Redesigning a minibinder for an HTH-type transcriptional regulator

The target is an HTH-type transcriptional regulator from Methanomicrobiaceae: MKQPSIMALEDEFIRMFQTGIAGATEHDALSSWLMARLFIEPGEMAMADLAEEAGYSLASVSNKCQMLERTQRIVKRTRPGTRKIYLYAQKDLVATFMRQLEQLRHTQTRVVMKEIPTIIERYQTEDMPEELEERIAILQGMYDDMKEIDGIITDMLERLTDVGGARNG

The starting design is a 75-residue minibinder: DALARFMRWLLQQIKQLKQELIDDADDDDDDDDDDGDDKFVAYLQFFDDFKVLLFLYPDEKIKPELAREFNEATQ

The target's site is mostly helical. It combines a hydrophobic surface, including Phe97, Leu104, Ile152 and Met156, with charged residues such as Arg70, Arg73 and Asp145. None of these binders has been made or tested, so all structures and outcomes are computed. Each candidate edits the best design so far, called the working design.

1. Problem: Binder Ala2 touches target Asp145 and Glu148, binder Asp49 touches target Leu104, and binder Lys51 hydrogen-bonds to the backbone of target Ile21. Does A2V/D49S/K51Q hurt or help binding? Solution: Neither, by prediction, so the working design stays. Val2 adds target Ile149 and Ser49 keeps its contact, while Gln51 lets go. Gains and losses may cancel.

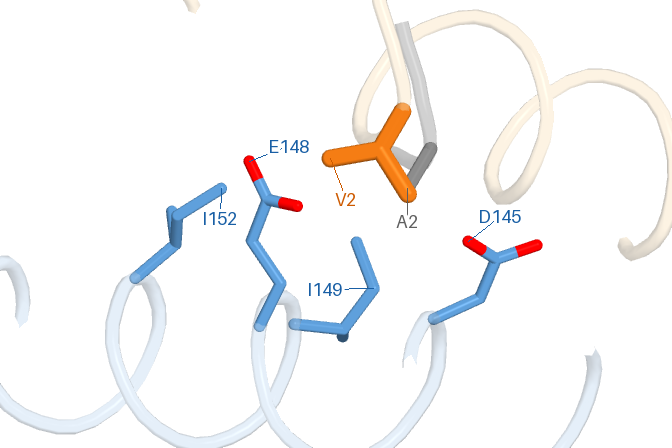
A2V, with the old side chain gray, the new one orange, and target Asp145, Glu148, Ile149 and Ile152 blue. Here and below, any dashes link polar atoms that lie close in one sampled model; the text counts only contacts that most of the models share.

2. Problem: Binder Phe40 rests on target His27, Asp28 and Met67, binder Asp48 forms a salt bridge with target Arg73, and binder Leu56 meets target Met156 and Leu160. Does F40R/D48Q/L56V bind less well than the working design? Solution: Yes, it is predicted to bind far less well. No reliable bound arrangement emerges, so contacts cannot explain why, though glutamine lacks the charge for the salt bridge.

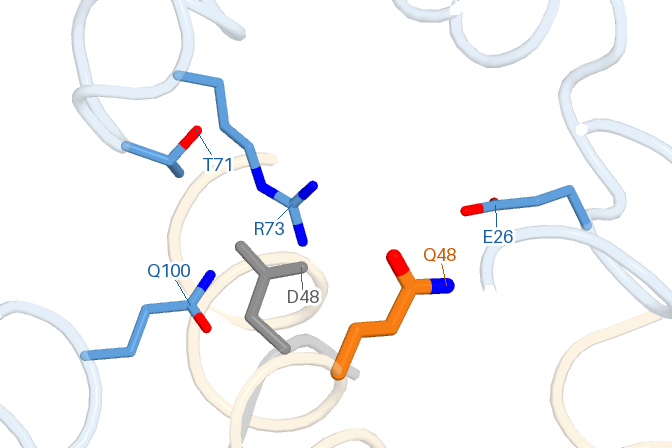
D48Q, overlaid on the working design's pose, near target Arg73 and Gln100.

3. Problem: Binder Asp49 lies against target Leu104, binder Phe55 against target Phe97, and binder Leu56 against target Met156 and Leu160. Does D49Y/F55L/L56F favor or disfavor binding? Solution: It favors predicted binding and becomes the working design. Tyr49 covers target Gln103 and Leu104 and hydrogen-bonds to Thr107. Phe56 keeps the old contacts and joins binder Leu55 on target Phe97. Fuller coverage of the hydrophobic surface probably helps, though no edit is isolated.

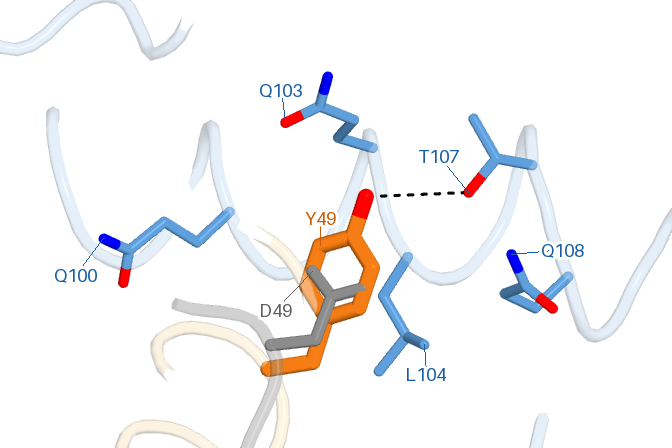
D49Y beside target Gln103, Leu104 and Thr107.

4. Problem: Binder Arg5 pairs with target Asp145, while binder Phe6 nestles among target Leu104, Thr109, Met146 and Ile149. Should R5Y/F6W bind worse than the working design? Solution: Yes, worse binding is expected. Trp6 adds target Gln108, but Tyr5 makes no lasting contact. The lost salt bridge or the bulkier tryptophan could be responsible.

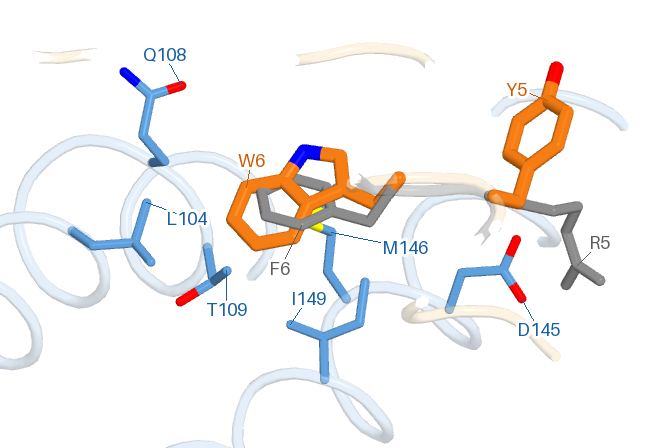
R5Y/F6W near target Leu104, Gln108, Asp145 and Ile149.

5. Problem: Binder Asp37, in a loop, touches target Met67, and binder Phe56 sits among target Phe97, Met156 and Leu160. Does D37R/F56R sacrifice binding strength? Solution: Yes, predicted strength falls sharply. The candidate cannot be placed reliably, but a charged arginine plausibly suits the oily surroundings of binder position 56 poorly.

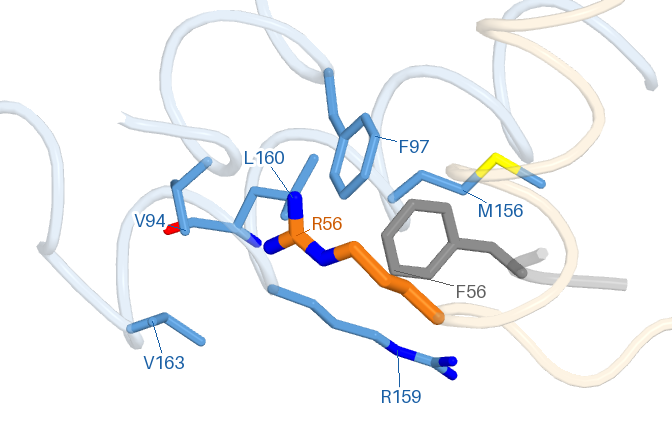
F56R, overlaid on the working design's pose, near target Phe97, Met156 and Leu160.

6. Problem: Binder Leu44 and Phe46 touch target Thr71 and Gln108, respectively, and binder Tyr49 spans target Gln103, Leu104 and Thr107. Does L44V/F46L/Y49L hurt or help? Solution: It hurts predicted binding badly. Val44 adds target Thr25, but Leu46 loses its hold and Leu49 keeps only target Leu104. Leucine probably lacks the reach of the two rings, and it cannot supply tyrosine's hydrogen bond.

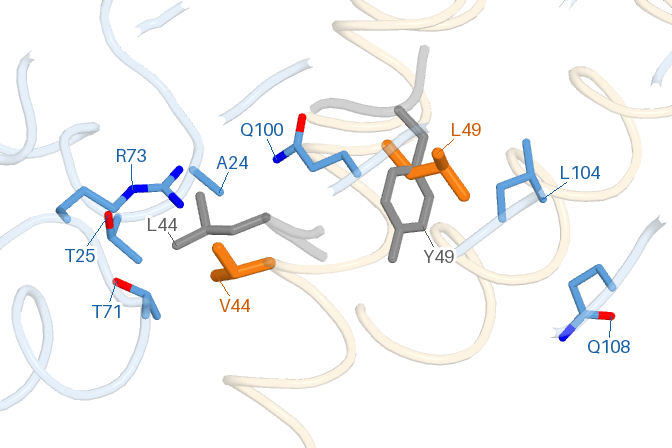
L44V/Y49L near target Thr25, Thr71 and Leu104.

7. Problem: Binder Ala2 now touches target Asp145, and binder Phe40 lies on target Asp28 and Met67. Does A2I/F40K bind less well? Solution: No, it is predicted to bind better, and both edits carry forward. Ile2 extends to target Glu148 and Ile149, Lys40 lies along target His27 and Met67, and binder Asp37 gains a salt bridge to target Arg70. Better filling by isoleucine may contribute, but the edits share the credit.

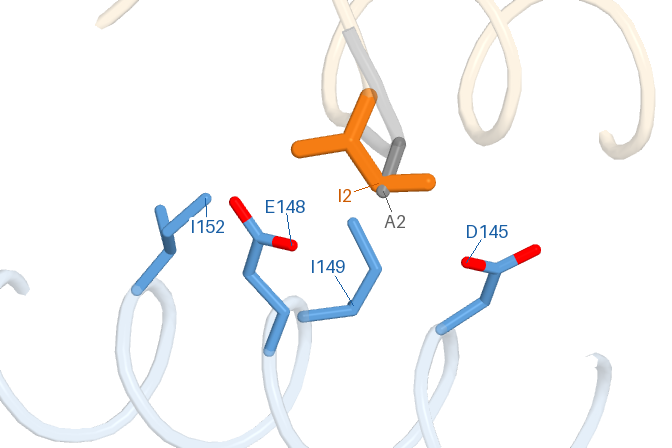
A2I beside target Asp145, Glu148 and Ile149.

8. Problem: Binder Trp9 only grazes target Gln108, and binder Asp33, in a loop, has no lasting target contact. Should W9Y/D33E bind worse? Solution: No, about the same is expected, and the working design stays. Tyr9 and Glu33 are just as uninvolved, which probably explains the tolerance.

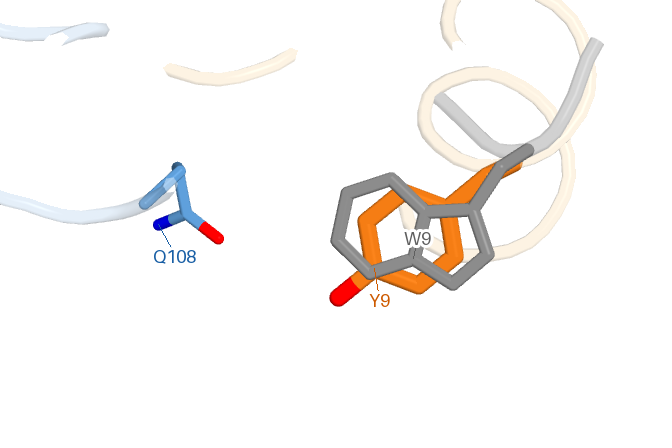
W9Y beside target Gln108.

9. Problem: Binder Arg5 pairs with target Asp145, binder Tyr49 hydrogen-bonds to target Thr107, and binder Lys51 currently has no stable partner. Does R5H/Y49N/K51L sacrifice binding strength? Solution: Yes, the computed loss is large. Leu51 finds target Thr25, but His5 disengages and Asn49 retains only target Leu104. Losing both the salt bridge and tyrosine's contacts likely outweighs the gain.

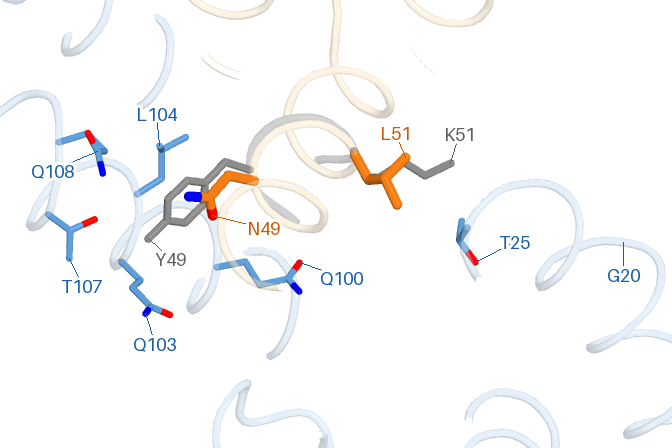
Y49N/K51L near target Thr25, Leu104 and Thr107.

10. Problem: Binder Arg5 and Asp48 form salt bridges with target Asp145 and Arg73, respectively. Does R5A/D48N hurt or help? Solution: It greatly hurts predicted binding, leaving no trustworthy complex to inspect. Asparagine keeps roughly aspartate's shape, which suggests that charge matters, although either edit could be responsible.

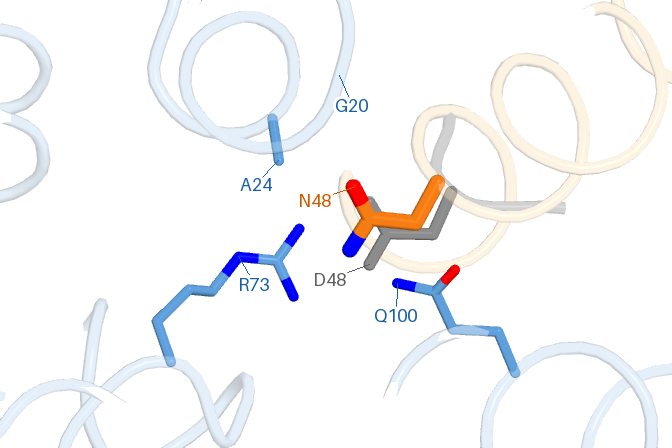
D48N, overlaid on the working design's pose, near target Arg73 and Gln100.

11. Problem: Binder Leu3 meets target Ile152, binder Val52 meets target Phe97 and Leu101, and binder Phe56 meets target Met156 and Leu160. Does L3A/V52G/F56W bind less well? Solution: Yes, far less well in the prediction. Ala3 loses contact, Gly52 hardly reaches the surface, and Trp56 trades target Met156 for Phe97. The smaller residues probably leave gaps, and glycine may also loosen the binder's second helix.

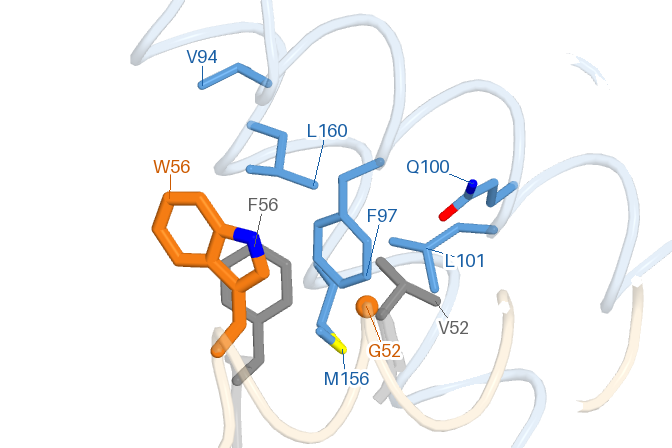
V52G/F56W near target Phe97, Leu101, Met156 and Leu160.

12. Problem: Binder Phe47 leans on target Ala24, while Thr74, in the binder's third helix, has no lasting target contact. Does F47A/T74V favor or disfavor binding? Solution: It favors computed binding and becomes the working design. Val74 reaches target Thr25 and Glu26, and binder Ala47, Tyr43 and Leu44 also meet that glutamate. Removing the ring may let this target loop settle closer, with valine offering it a nonpolar surface.

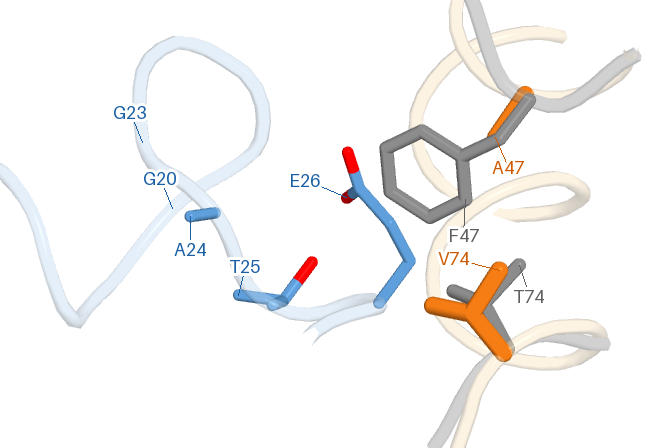
F47A/T74V beside target Ala24, Thr25 and Glu26.

13. Problem: Binder Leu3 touches target Ile152, and binder Leu44 sits among target Glu26, His27, Met67 and Thr71. Should L3M/L44E bind worse? Solution: Yes, worse binding is expected. Met3 keeps its contact. Glu44 gains a salt bridge to target Arg73, but packs only against Thr71 and lies near the target's negative Glu26. Repulsion and lost packing probably outweigh the new bridge.

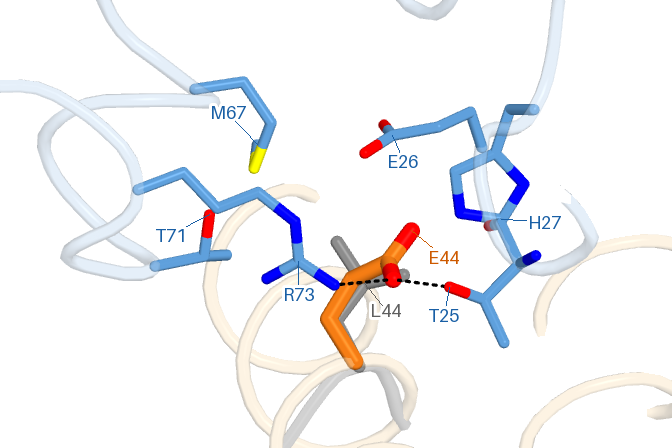
L44E among target Glu26, Met67, Thr71 and Arg73.

14. Problem: Binder Phe46 rests on target Gln108, and binder Val52 on target Phe97 and Leu101. Does F46M/V52A sacrifice binding strength? Solution: Yes, predicted strength drops steeply. Met46 merely brushes target Gln108, and Ala52 keeps only target Leu101. Both replacements are nonpolar, so size and shape appear to matter too.

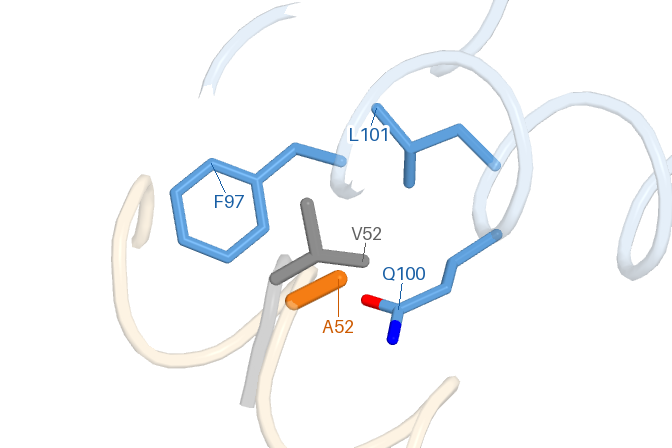
V52A beside target Phe97, Gln100 and Leu101.

15. Problem: Binder Leu3 contacts target Ile152, while binder Asp48 pairs with target Arg73 and touches Gln100, close to the target's like-charged Glu26. Does L3A/D48L hurt or help? Solution: It hurts modelled binding severely. Ala3 scarcely reaches its partner, and Leu48 touches target Arg73 without a charge to pair with it. Any relief from repulsion seems too small to offset these losses.

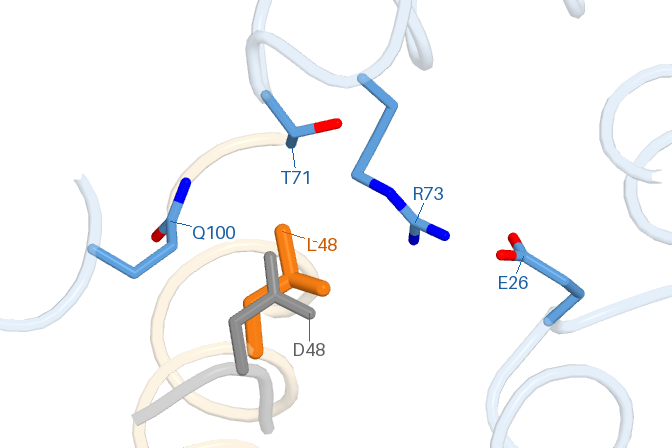
D48L near target Glu26, Arg73 and Gln100.

16. Problem: Binder Leu3 lies on target Ile152, and binder Phe56 on target Met156, Arg159 and Leu160. Does L3N/F56Y bind less well? Solution: Yes, predicted binding is much weaker. Asn3 only skims target Ile152, while Tyr56 shifts to target Ile152 and Met156. Both edits bring polar groups to a hydrophobic surface, a likely mismatch.

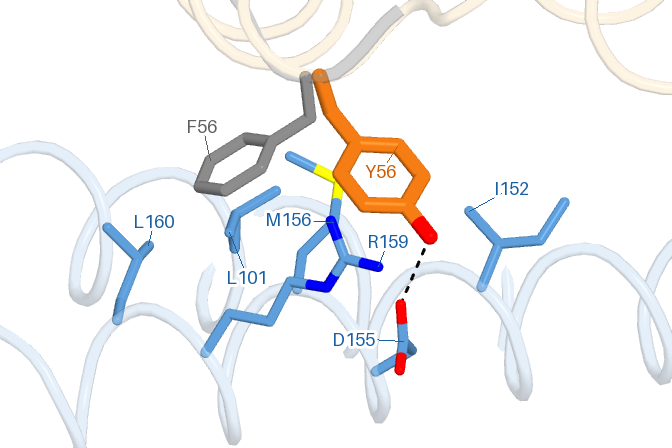
F56Y near target Ile152, Met156, Arg159 and Leu160.

17. Problem: Binder Asp34 has no stable target contact, binder Asp48 pairs with target Arg73, and binder Leu53 spans target Leu104 and Met156. Does D34H/D48S/L53A favor or disfavor binding? Solution: It strongly disfavors predicted binding. His34 remains uninvolved, while Ser48 and Ala53 make only glancing contacts. The missing salt bridge and hydrophobic packing are the likely causes.

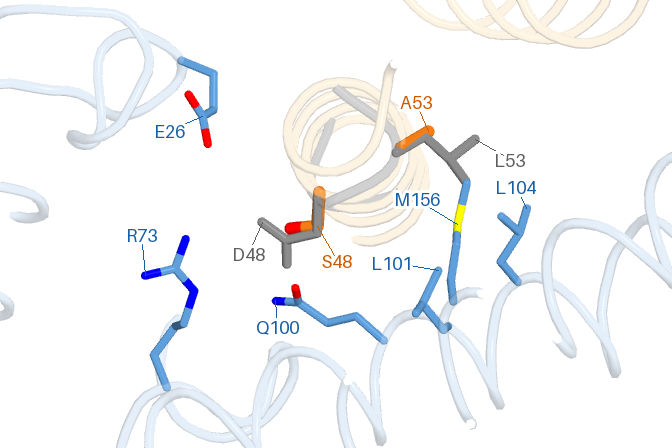
D48S/L53A near target Arg73, Gln100, Leu104 and Met156.

The best design overall is candidate 12, which carries A2I/F40K/F47A/D49Y/F55L/L56F/T74V and is predicted to bind far better than the start: DILARFMRWLLQQIKQLKQELIDDADDDDDDDDDDGDDKKVAYLQFADYFKVLLLFYPDEKIKPELAREFNEAVQ

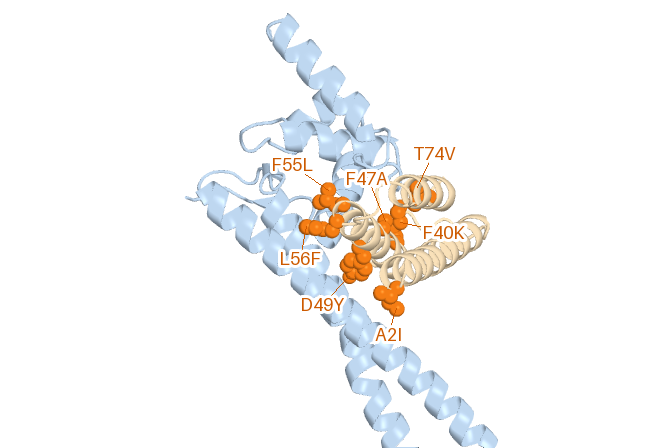
The final complex, with the target pale blue, the binder pale orange, and side chains that differ from the start as orange spheres.

So what does this target want? The predictions favor well-fitted hydrophobic side chains on two binder helices. On the first, Ile2, Leu3 and Phe6 cover the area around target Ile149 and Ile152. On the second, Val52, Leu53, Leu55 and Phe56 cover target Phe97, Leu101, Leu104, Met156 and Leu160.

Around that core, they favor an aspartate at binder position 48 for target Arg73, a tyrosine at 49 to reach target Thr107, and a phenylalanine at 46 against target Gln108. Near target Glu26, they favor binder Leu44, a small Ala47 and a nonpolar Val74. Binder Asp38 also pairs with target Arg70, though no candidate tests it.

The predictions argue against neutralizing binder Asp48, shrinking binder Leu3, Val52 or Leu53, putting charge at binder positions 44 or 56, and adding polar groups at 3 or 56. Replacing binder Arg5 also looks risky, although its salt bridge is absent from the final model. Because every candidate combines edits, these single-position preferences remain inferences.